The binder covers a mostly helical surface of a Bacillus protein annotated as spindle assembly checkpoint component MAD1, possibly a single domain of it. This surface joins a stretch from the first half of the target chain with the C-terminal tail, and it mixes charged side chains with aromatic and aliphatic ones. All structures and binding effects described here are computed, and none has been measured.

Target sequence: MKQNLDIPLQRTDKNKIMEIKKSSKRSYLEQLQGIFNYYEKISVELFADKVINNYDQLNDLKKDLVTITIKNELFTQEEYFRKIHKAILTKLPQLEFKEMLIIMIAQYMKDKEDPASLF

Starting binder: QSLEDLPDEQLAEAQNLAYEIKKILKEEESSSGSSGERRRRRRERRRRVRSLISQLVRPLGPYAPLIAAALAA

Structure prediction before any mutation:
Amino acid sequence: MKQNLDIPLQRTDKNKIMEIKKSSKRSYLEQLQGIFNYYEKISVELFADKVINNYDQLNDLKKDLVTITIKNELFTQEEYFRKIHKAILTKLPQLEFKEMLIIMIAQYMKDKEDPASLF
Amino acid sequence: QSLEDLPDEQLAEAQNLAYEIKKILKEEESSSGSSGERRRRRRERRRRVRSLISQLVRPLGPYAPLIAAALAA
């Protein structure tokens, strides 16, 4: 049984996750789980569009990658996210699952920082 | 003015609503039917958009006027 998972993300996004707690008092693990809950709550169509439409940014996002290590049991959304990834492969057959996670986290940060990005 | 203080569930709800609004605004108006039928379709579309915008007020709270302004542009 694998004990831990390494969740890849851009360094600046990890820094934001580690810093965001003054108003909410959330640990970084709770912050990461909140990101995953967000994607679980948006529609499948919107979720897929956020990944597909931002795939062109992936090479820039990968220039300075880090990880957050979590216990395997904390990634409860993995099966759902793998289904979304499989659906996206019909349009982006080269997309790796970990690359989808990188894009997801980056897009969440944009949505939080700029209300205009909601549209 | 960031949305950092907005709980993730409210952000997701706002995103879903914004996405539905965008789809409605991009729909091509059907040219078929009488002028009365076309007027009824436009009224229904406006009603749907107004309803979705009013639902955005709850999850966005103090950010709602900013979002409404962005949608009007």
């Amino acid at each position: 049984m694998k004990q831990n998972l390494d969740i890849p993300l851009q360094r600046t996004d990890k820094n934001k996750i580690m810093e965001i707690k003054k108003s909410s008092k959330r640990s970084y693990l709770e912050q990461l789980q909140g990101i995953f809950n967000y994607y679980e709550k948006i529609s499948v169509e919107l979720f897929a569009d956020k990944v597909i439409n931002n795939y062109d940014q992936l090479n820039d996002l990968k220039k300075d990658l880090v990880t957050i290590t979590i216990k395997n049991e904390l990634f409860t959304q993995e099966e759902y996210f793998r289904k979304i990834h499989k659906a996206i492969l019909t349009k982006l057959p080269q997309l790796e699952f970990k690359e989808m996670l990188i894009i997801m986290i980056a897009q969440y940060m944009k949505d939080k920082e700029d209300p205009a990005s909601l549209f | 003015q960031s949305l950092e203080d907005l709980p993730d569930e409210q952000l997701a709800e706002a995103q879903n609503l914004a996405y539905e609004i965008k789809k409605i605004l991009k729909e091509e108006e059907s040219s078929s039917g009488s002028s009365g039928e076309r007027r009824r379709r436009r009224r229904e579309r406006r009603r749907r958009v107004r309803s979705l915008i009013s639902q955005l007020v709850r999850p966005l709270g103090p950010y709602a006027p900013l979002i409404a302004a962005a949608l009007a542009a």

The binder meets this surface with its N-terminal loop, its first helix and part of its third helix. Each round makes a change to the parent, meaning the best design so far.

Round 1 makes A12G in the first helix, where the binder's Ala12 rests against target Tyr38 and Lys41. What happens when its methyl group is removed?

Result: Predicted binding is about the same, and the parent stays. Gly12 only grazes target Tyr38, Lys41 and Ile42, while binder Gln15 gains a hydrogen bond to target Ser117. The methyl group seems to contribute little, or its loss is offset.

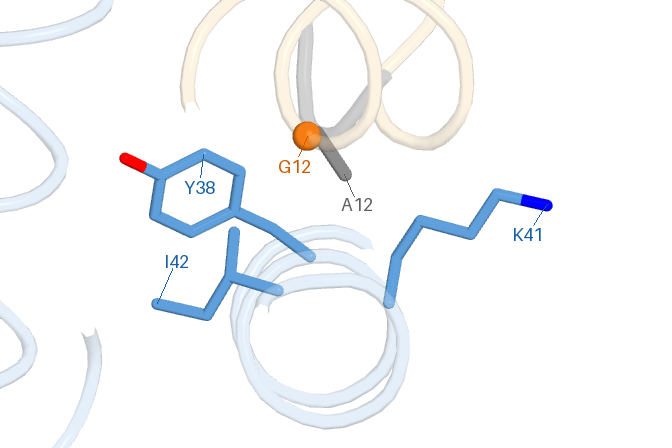
A12G beside target Tyr38, Lys41 and Ile42, with the old side chain in gray, the new one in orange and target residues in blue. Here and below, any dashes link polar atoms that lie close in one sampled model; the text goes by what most predictions agree on, which may be fewer bonds.

In the N-terminal loop, binder Ser2 touches target Glu113. How does S2D, which puts a negative charge there, fare in round 2?

Result: It is expected neither to help nor to hurt, and is set aside. Asp2 has no lasting target contact, and binder Leu3 loses its backbone-to-backbone hydrogen bond with target Lys112. The chain end can probably move away from the like charge at little cost.

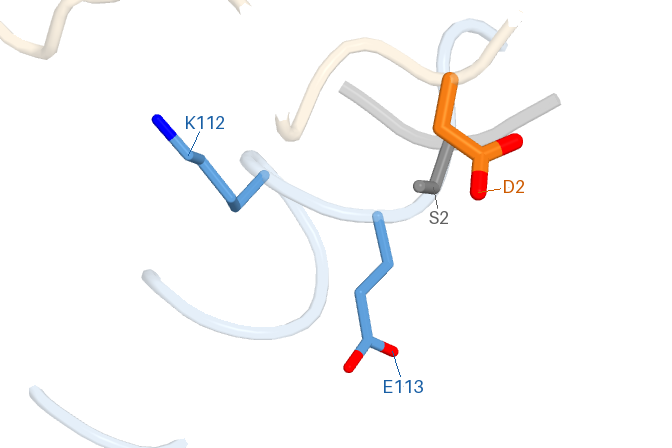
S2D with target Lys112 and Glu113.

Binder Leu6, in the same loop, hydrogen bonds through its backbone to target Lys112. What does the aromatic ring of L6Y do in round 3?

Result: The prediction hardly moves, so Leu6 stays. Tyr6 makes the same hydrogen bond, which plausibly explains the tie, since a backbone contact needs no particular side chain.

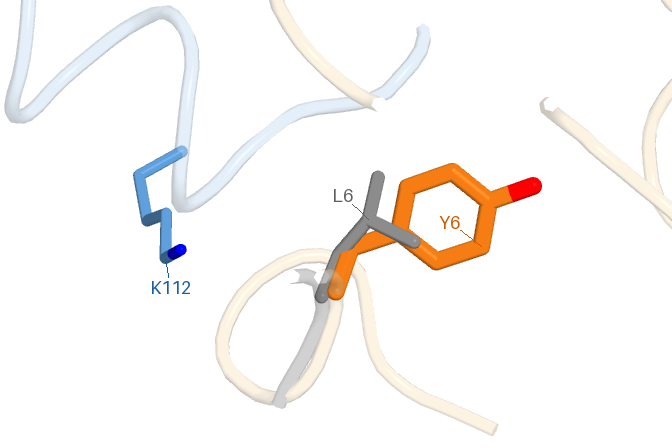
L6Y with target Lys112.

Round 4 returns to binder Ala12, against target Tyr38 and Lys41. How does this spot take A12T, which brings a branched side chain with a hydroxyl?

Result: This change is expected to hurt badly and is dropped. The binder can no longer be placed reliably on the target, so there are no new contacts to read. Threonine branches close to the backbone, and may crowd this close approach or strain the helix.

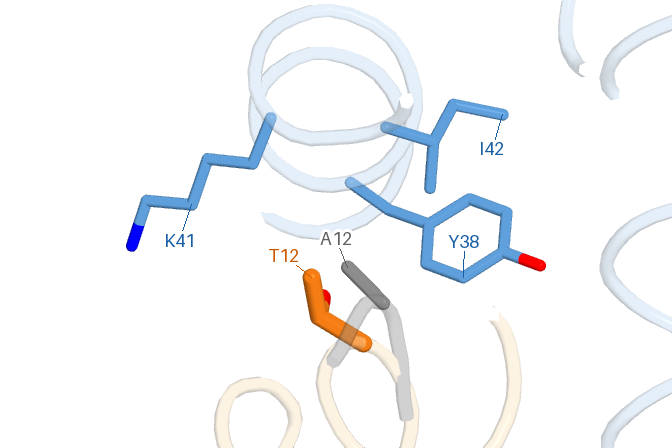
A12T with target Tyr38, Lys41 and Ile42.

The binder's loop residue Leu3 lies against target Lys112, Pro115 and Leu118, and its backbone hydrogen bonds to Lys112. Does moving the side chain's branch point with L3I matter in round 5?

Result: Little difference is expected, and the parent is kept. Ile3 touches only target Pro115 and loses the hydrogen bonding, while binder Leu11 picks up target Asp111. The lost contacts apparently count for little or are compensated.

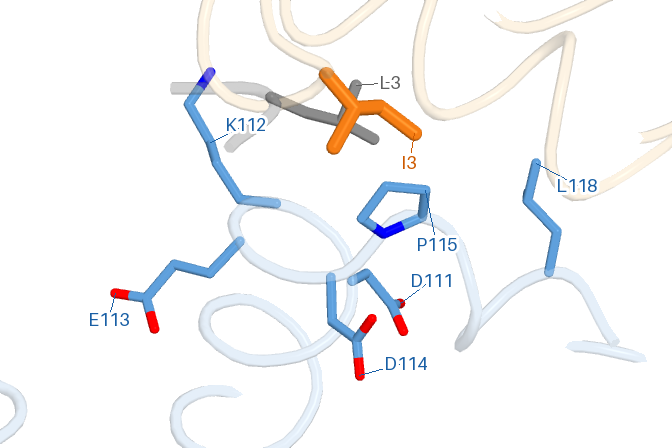
L3I with target Asp111, Lys112, Glu113, Asp114, Pro115 and Leu118.

Binder Lys22, in the first helix, leans on the target's last residue, Phe119, and hydrogen bonds to its backbone. What follows when round 6 reverses the charge with K22E?

Result: Modelled binding holds level, and Lys22 stays. Glu22 loses the hydrogen bond but still lies against Phe119, suggesting that the positive charge is dispensable.

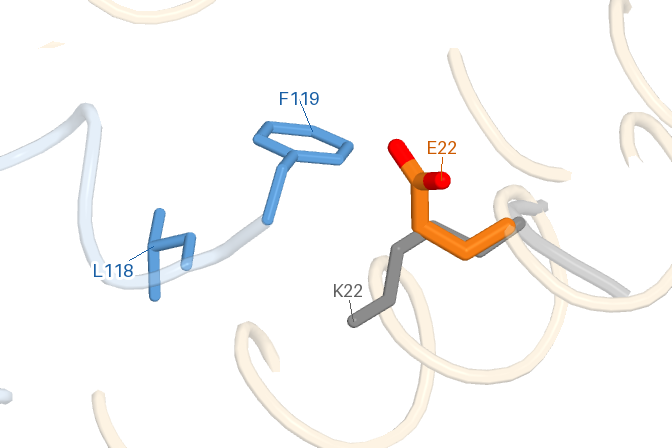
K22E with target Leu118 and Phe119.

Round 7 tries S2A on the binder's loop serine that touches target Glu113. How much does the hydroxyl matter?

Result: The change is expected to be neutral and is not kept. Ala2, like Asp2, makes no stable contact with the target, so the touch on Glu113 appears optional.

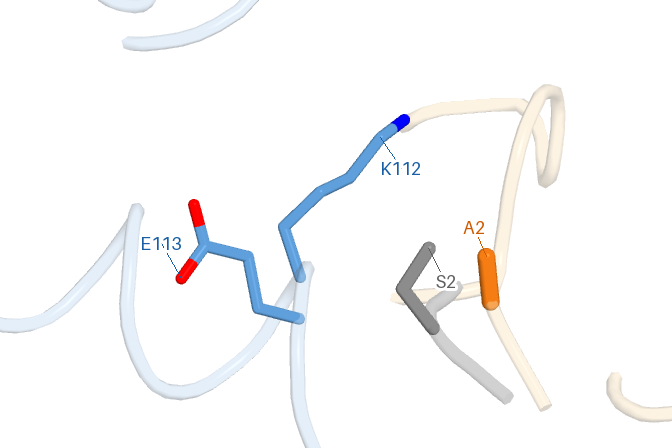
S2A with target Lys112 and Glu113.

Binder Asp5 sits in the loop without any persistent target contact. What comes of lengthening it with D5E in round 8?

Result: Neither gain nor loss is predicted, and the parent stands. Glu5 also finds no partner on the target, as seems reasonable for a similar side chain outside the interface.

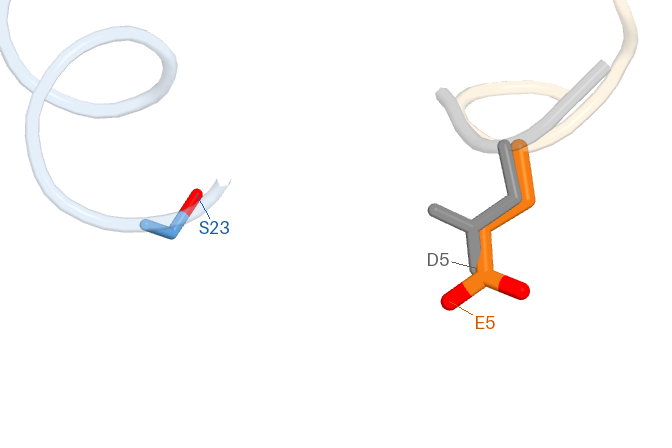
D5E with target Ser23.

Round 9 revisits binder Leu3, which contacts target Lys112, Pro115 and Leu118. How does the loop respond to the much larger side chain of L3W?

Result: L3W is expected to help, and this design becomes the parent. Trp3 still lies against those residues and hydrogen bonds to the backbone of target Asp111, replacing the bonding to Lys112. Binder Leu11 gains Asp111 too, and binder Ile21 and Ala70 reach target Phe119, while binder Ile67 loses Pro115 and Phe119. The indole probably suits the target's tail because it combines a broad nonpolar face with an NH donor.

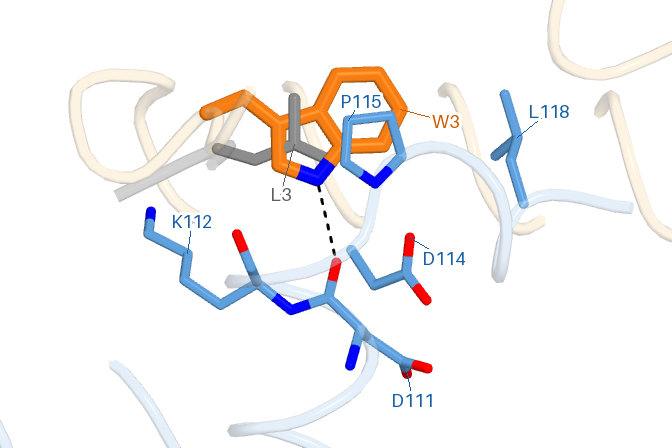
L3W with target Asp111, Lys112, Asp114, Pro115 and Leu118.

In the third helix, binder Leu71 rests on target Phe119. What happens when round 10 offers that ring an aromatic neighbour through L71Y?

Result: The swap is expected to hurt, so Leu71 remains. Tyr71 still touches Phe119, but binder Ala18 loses that contact, binder Tyr19 no longer presses on target Asp49, and Trp3 shifts from target Lys112 to Glu113 and Asp114. The larger ring may nudge the tail out of its fit with the first helix.

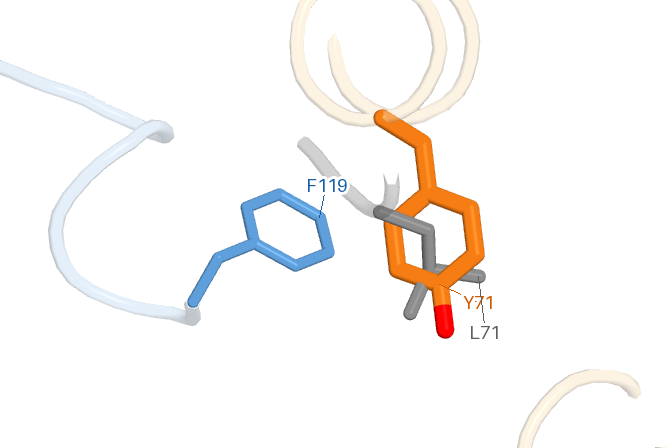
L71Y with target Phe119.

Binder Pro59 belongs to the second helix and has no sustained contact with the target. Does P59V, in round 11, make a difference?

Result: Valine here is expected to help, and it joins Trp3 in the new parent. Val59 makes no lasting target contact either. Elsewhere, Trp3 gains target Glu113 and Asp114 and binder Gln15 hydrogen bonds to target Ser117, while binder Ile21 and Leu66 lose contacts with the tail. The same gains accompany L71Y, so the contacts do not explain the outcome. Replacing proline restores a backbone NH and may let the binder's helices settle differently.

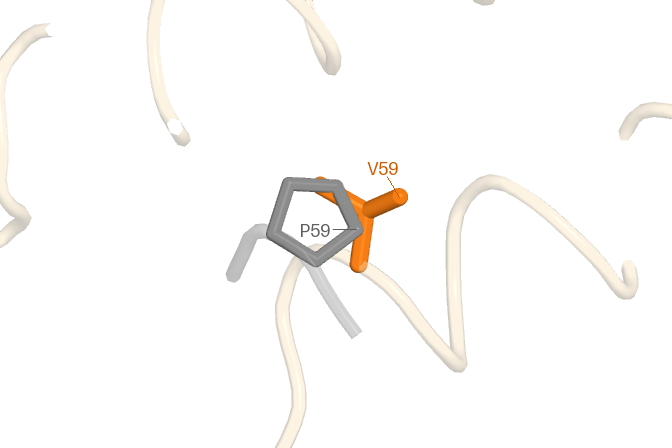
P59V, with no target residue near enough to be drawn.

In this parent, the binder's loop residue Glu4 only brushes target Lys112 and Glu113. What does removing its charge with E4S do in round 12?

Result: No real effect is expected, and Glu4 stays. Ser4 just skims Lys112, so the position seems too loosely engaged for its charge to count.

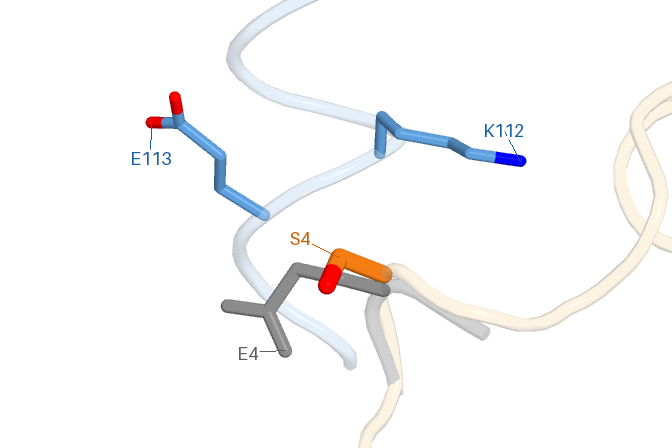
E4S with target Lys112 and Glu113.

Binder Asp8, early in the first helix, forms a salt bridge with target Lys112 and both touches and hydrogen bonds to target Tyr108. How does D8Y fare in round 13?

Result: The two designs are predicted to bind about equally, and the parent is retained. Tyr8 gives up those contacts, lies against target Gly34, Asn37 and Tyr38, and hydrogen bonds to Asn37. The backbone of binder Glu4 also bonds to Lys112. One set of interactions appears to stand in for the other.

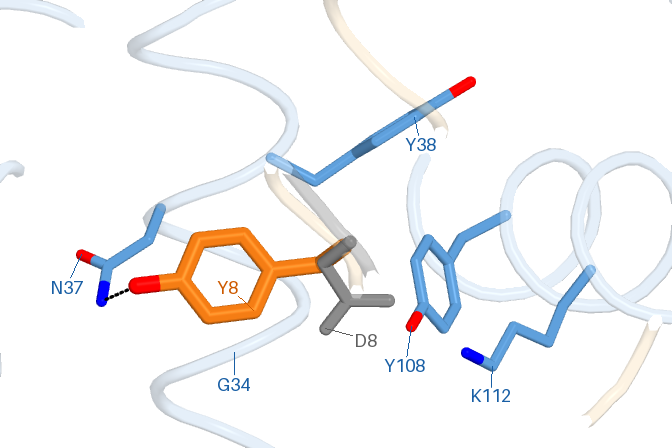
D8Y with target Gly34, Asn37, Tyr38, Tyr108 and Lys112.

Round 14 goes back to binder Glu4, at the fringe of target Lys112 and Glu113. What if E4K makes it positive?

Result: Expected binding is essentially unchanged, so the change is left out. Lys4 settles against Glu113, while binder Ile67 loses target Pro115. Opposite charges meeting on a loop may gain little when water competes for both.

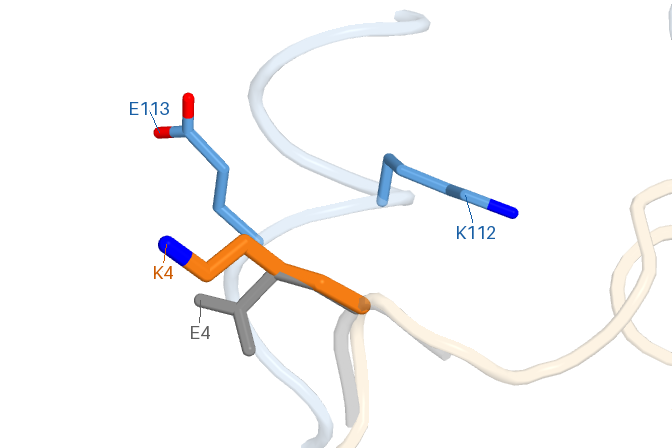
E4K with target Lys112 and Glu113.

Binder Ala12 still sits against target Tyr38 and Lys41. What does round 15 find with A12L, a larger nonpolar residue that is comfortable in helices?

Result: Leucine is expected to hurt, and alanine is kept. Leu12 touches the same target residues, but binder Glu9 loses its contact with Lys41 and binder Asn16 loses its hydrogen bond to that residue's backbone. With glycine tolerated and threonine strongly disfavored, limited room is the likely explanation.

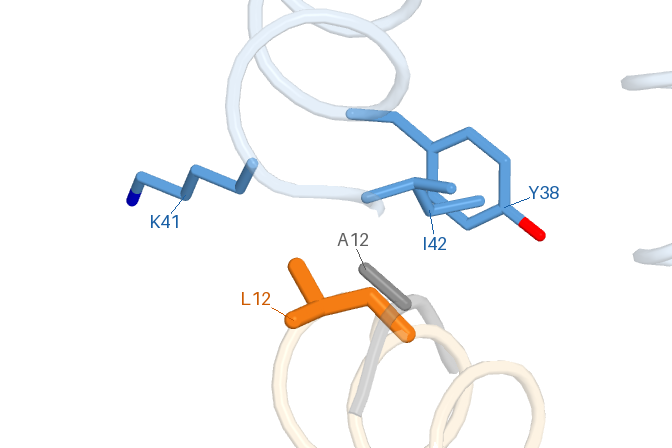
A12L with target Tyr38, Lys41 and Ile42.

On the third helix, binder Ala70 now touches target Pro115. How is the added bulk of A70I received in round 16?

Result: It is predicted to make little difference, and Ala70 stays. Ile70 meets target Ala116 and Phe119 instead, which looks like an even trade of nonpolar contacts.

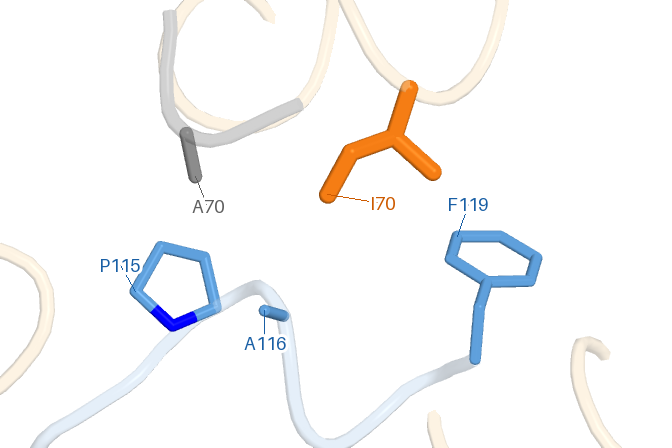
A70I with target Pro115, Ala116 and Phe119, the old binder overlaid on the new pose.

One turn away, binder Ile67 lies against target Pro115, Leu118 and Phe119 in the current parent. What does the long, charged side chain of I67R do in round 17?

Result: The change is expected to hurt and is discarded. Arg67 holds no target contact, and binder Trp3 loses its hydrogen bond to target Asp111 along with its contacts to Asp114 and Leu118. New contacts from binder Leu6, Asp8 and Leu11 do not make up for this. A charge probably fits poorly against this nonpolar patch, disturbing the tryptophan that shares it.

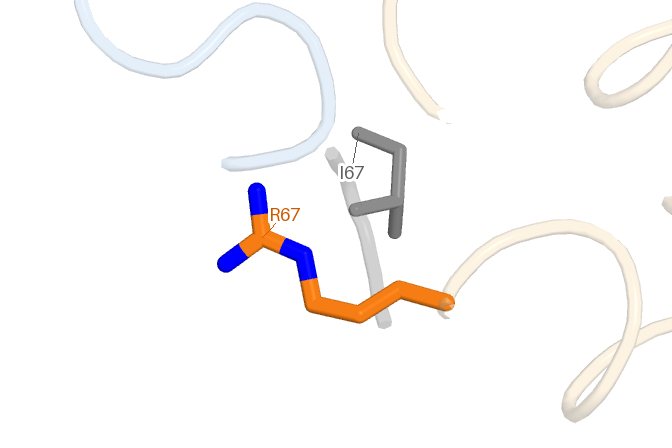
I67R, the old binder overlaid on the new pose, with no target residue near enough to be drawn.

Binder Tyr19, in the first helix, lies across target Glu45, Leu46 and Asp49 and hydrogen bonds to Asp49. What happens when Y19L removes the ring and hydroxyl in round 18?

Result: Predicted binding stays much as it is, and so does the parent. Leu19 keeps Glu45 and Leu46 but loses Asp49, and binder Glu20 comes near the like-charged Glu45. Nonpolar cover may be enough at this position.

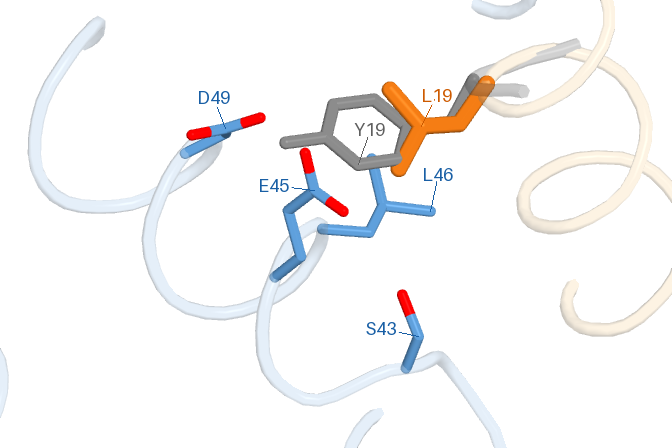
Y19L with target Ser43, Glu45, Leu46 and Asp49.

The best design overall carries L3W and P59V. It is predicted to bind far better than the starting binder, and its interface is modelled with confidence.

Final binder: QSWEDLPDEQLAEAQNLAYEIKKILKEEESSSGSSGERRRRRRERRRRVRSLISQLVRVLGPYAPLIAAALAA

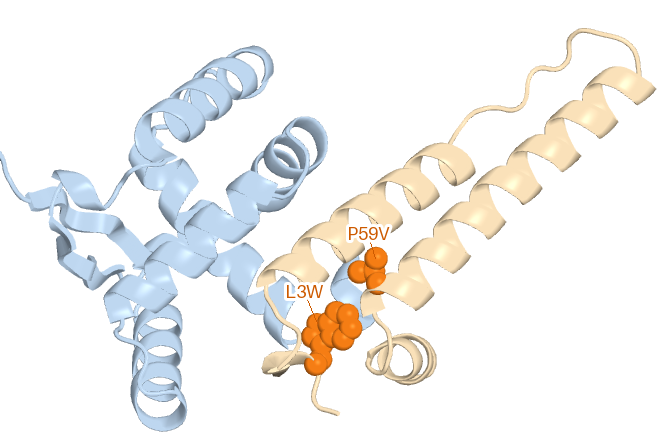
The whole final complex, with the target in pale blue, the binder in pale orange and the side chains that differ from the start as orange spheres.

Against this target, the predictions favor a binder that surrounds the nonpolar tail residues Pro115, Leu118 and Phe119. That means tryptophan at binder position 3, where it can also hydrogen bond to the target backbone, and a nonpolar side chain such as isoleucine at 67. Away from the interface, they favor valine over proline at binder position 59, possibly through an effect on the fold.

Along the binder's first helix, they favor a very small residue at position 12, facing target Tyr38 and Lys41. Binder Leu11 and Ala18 supply packing and Gln15 and Asn16 supply hydrogen bonds, though no round tests them directly. Binder positions 8, 19 and 22 each accept the alternative tried, as do 70 and loop positions 2, 4, 5 and 6. The changes to avoid, by these predictions, are leucine and especially threonine at 12, arginine at 67, and tyrosine at 71.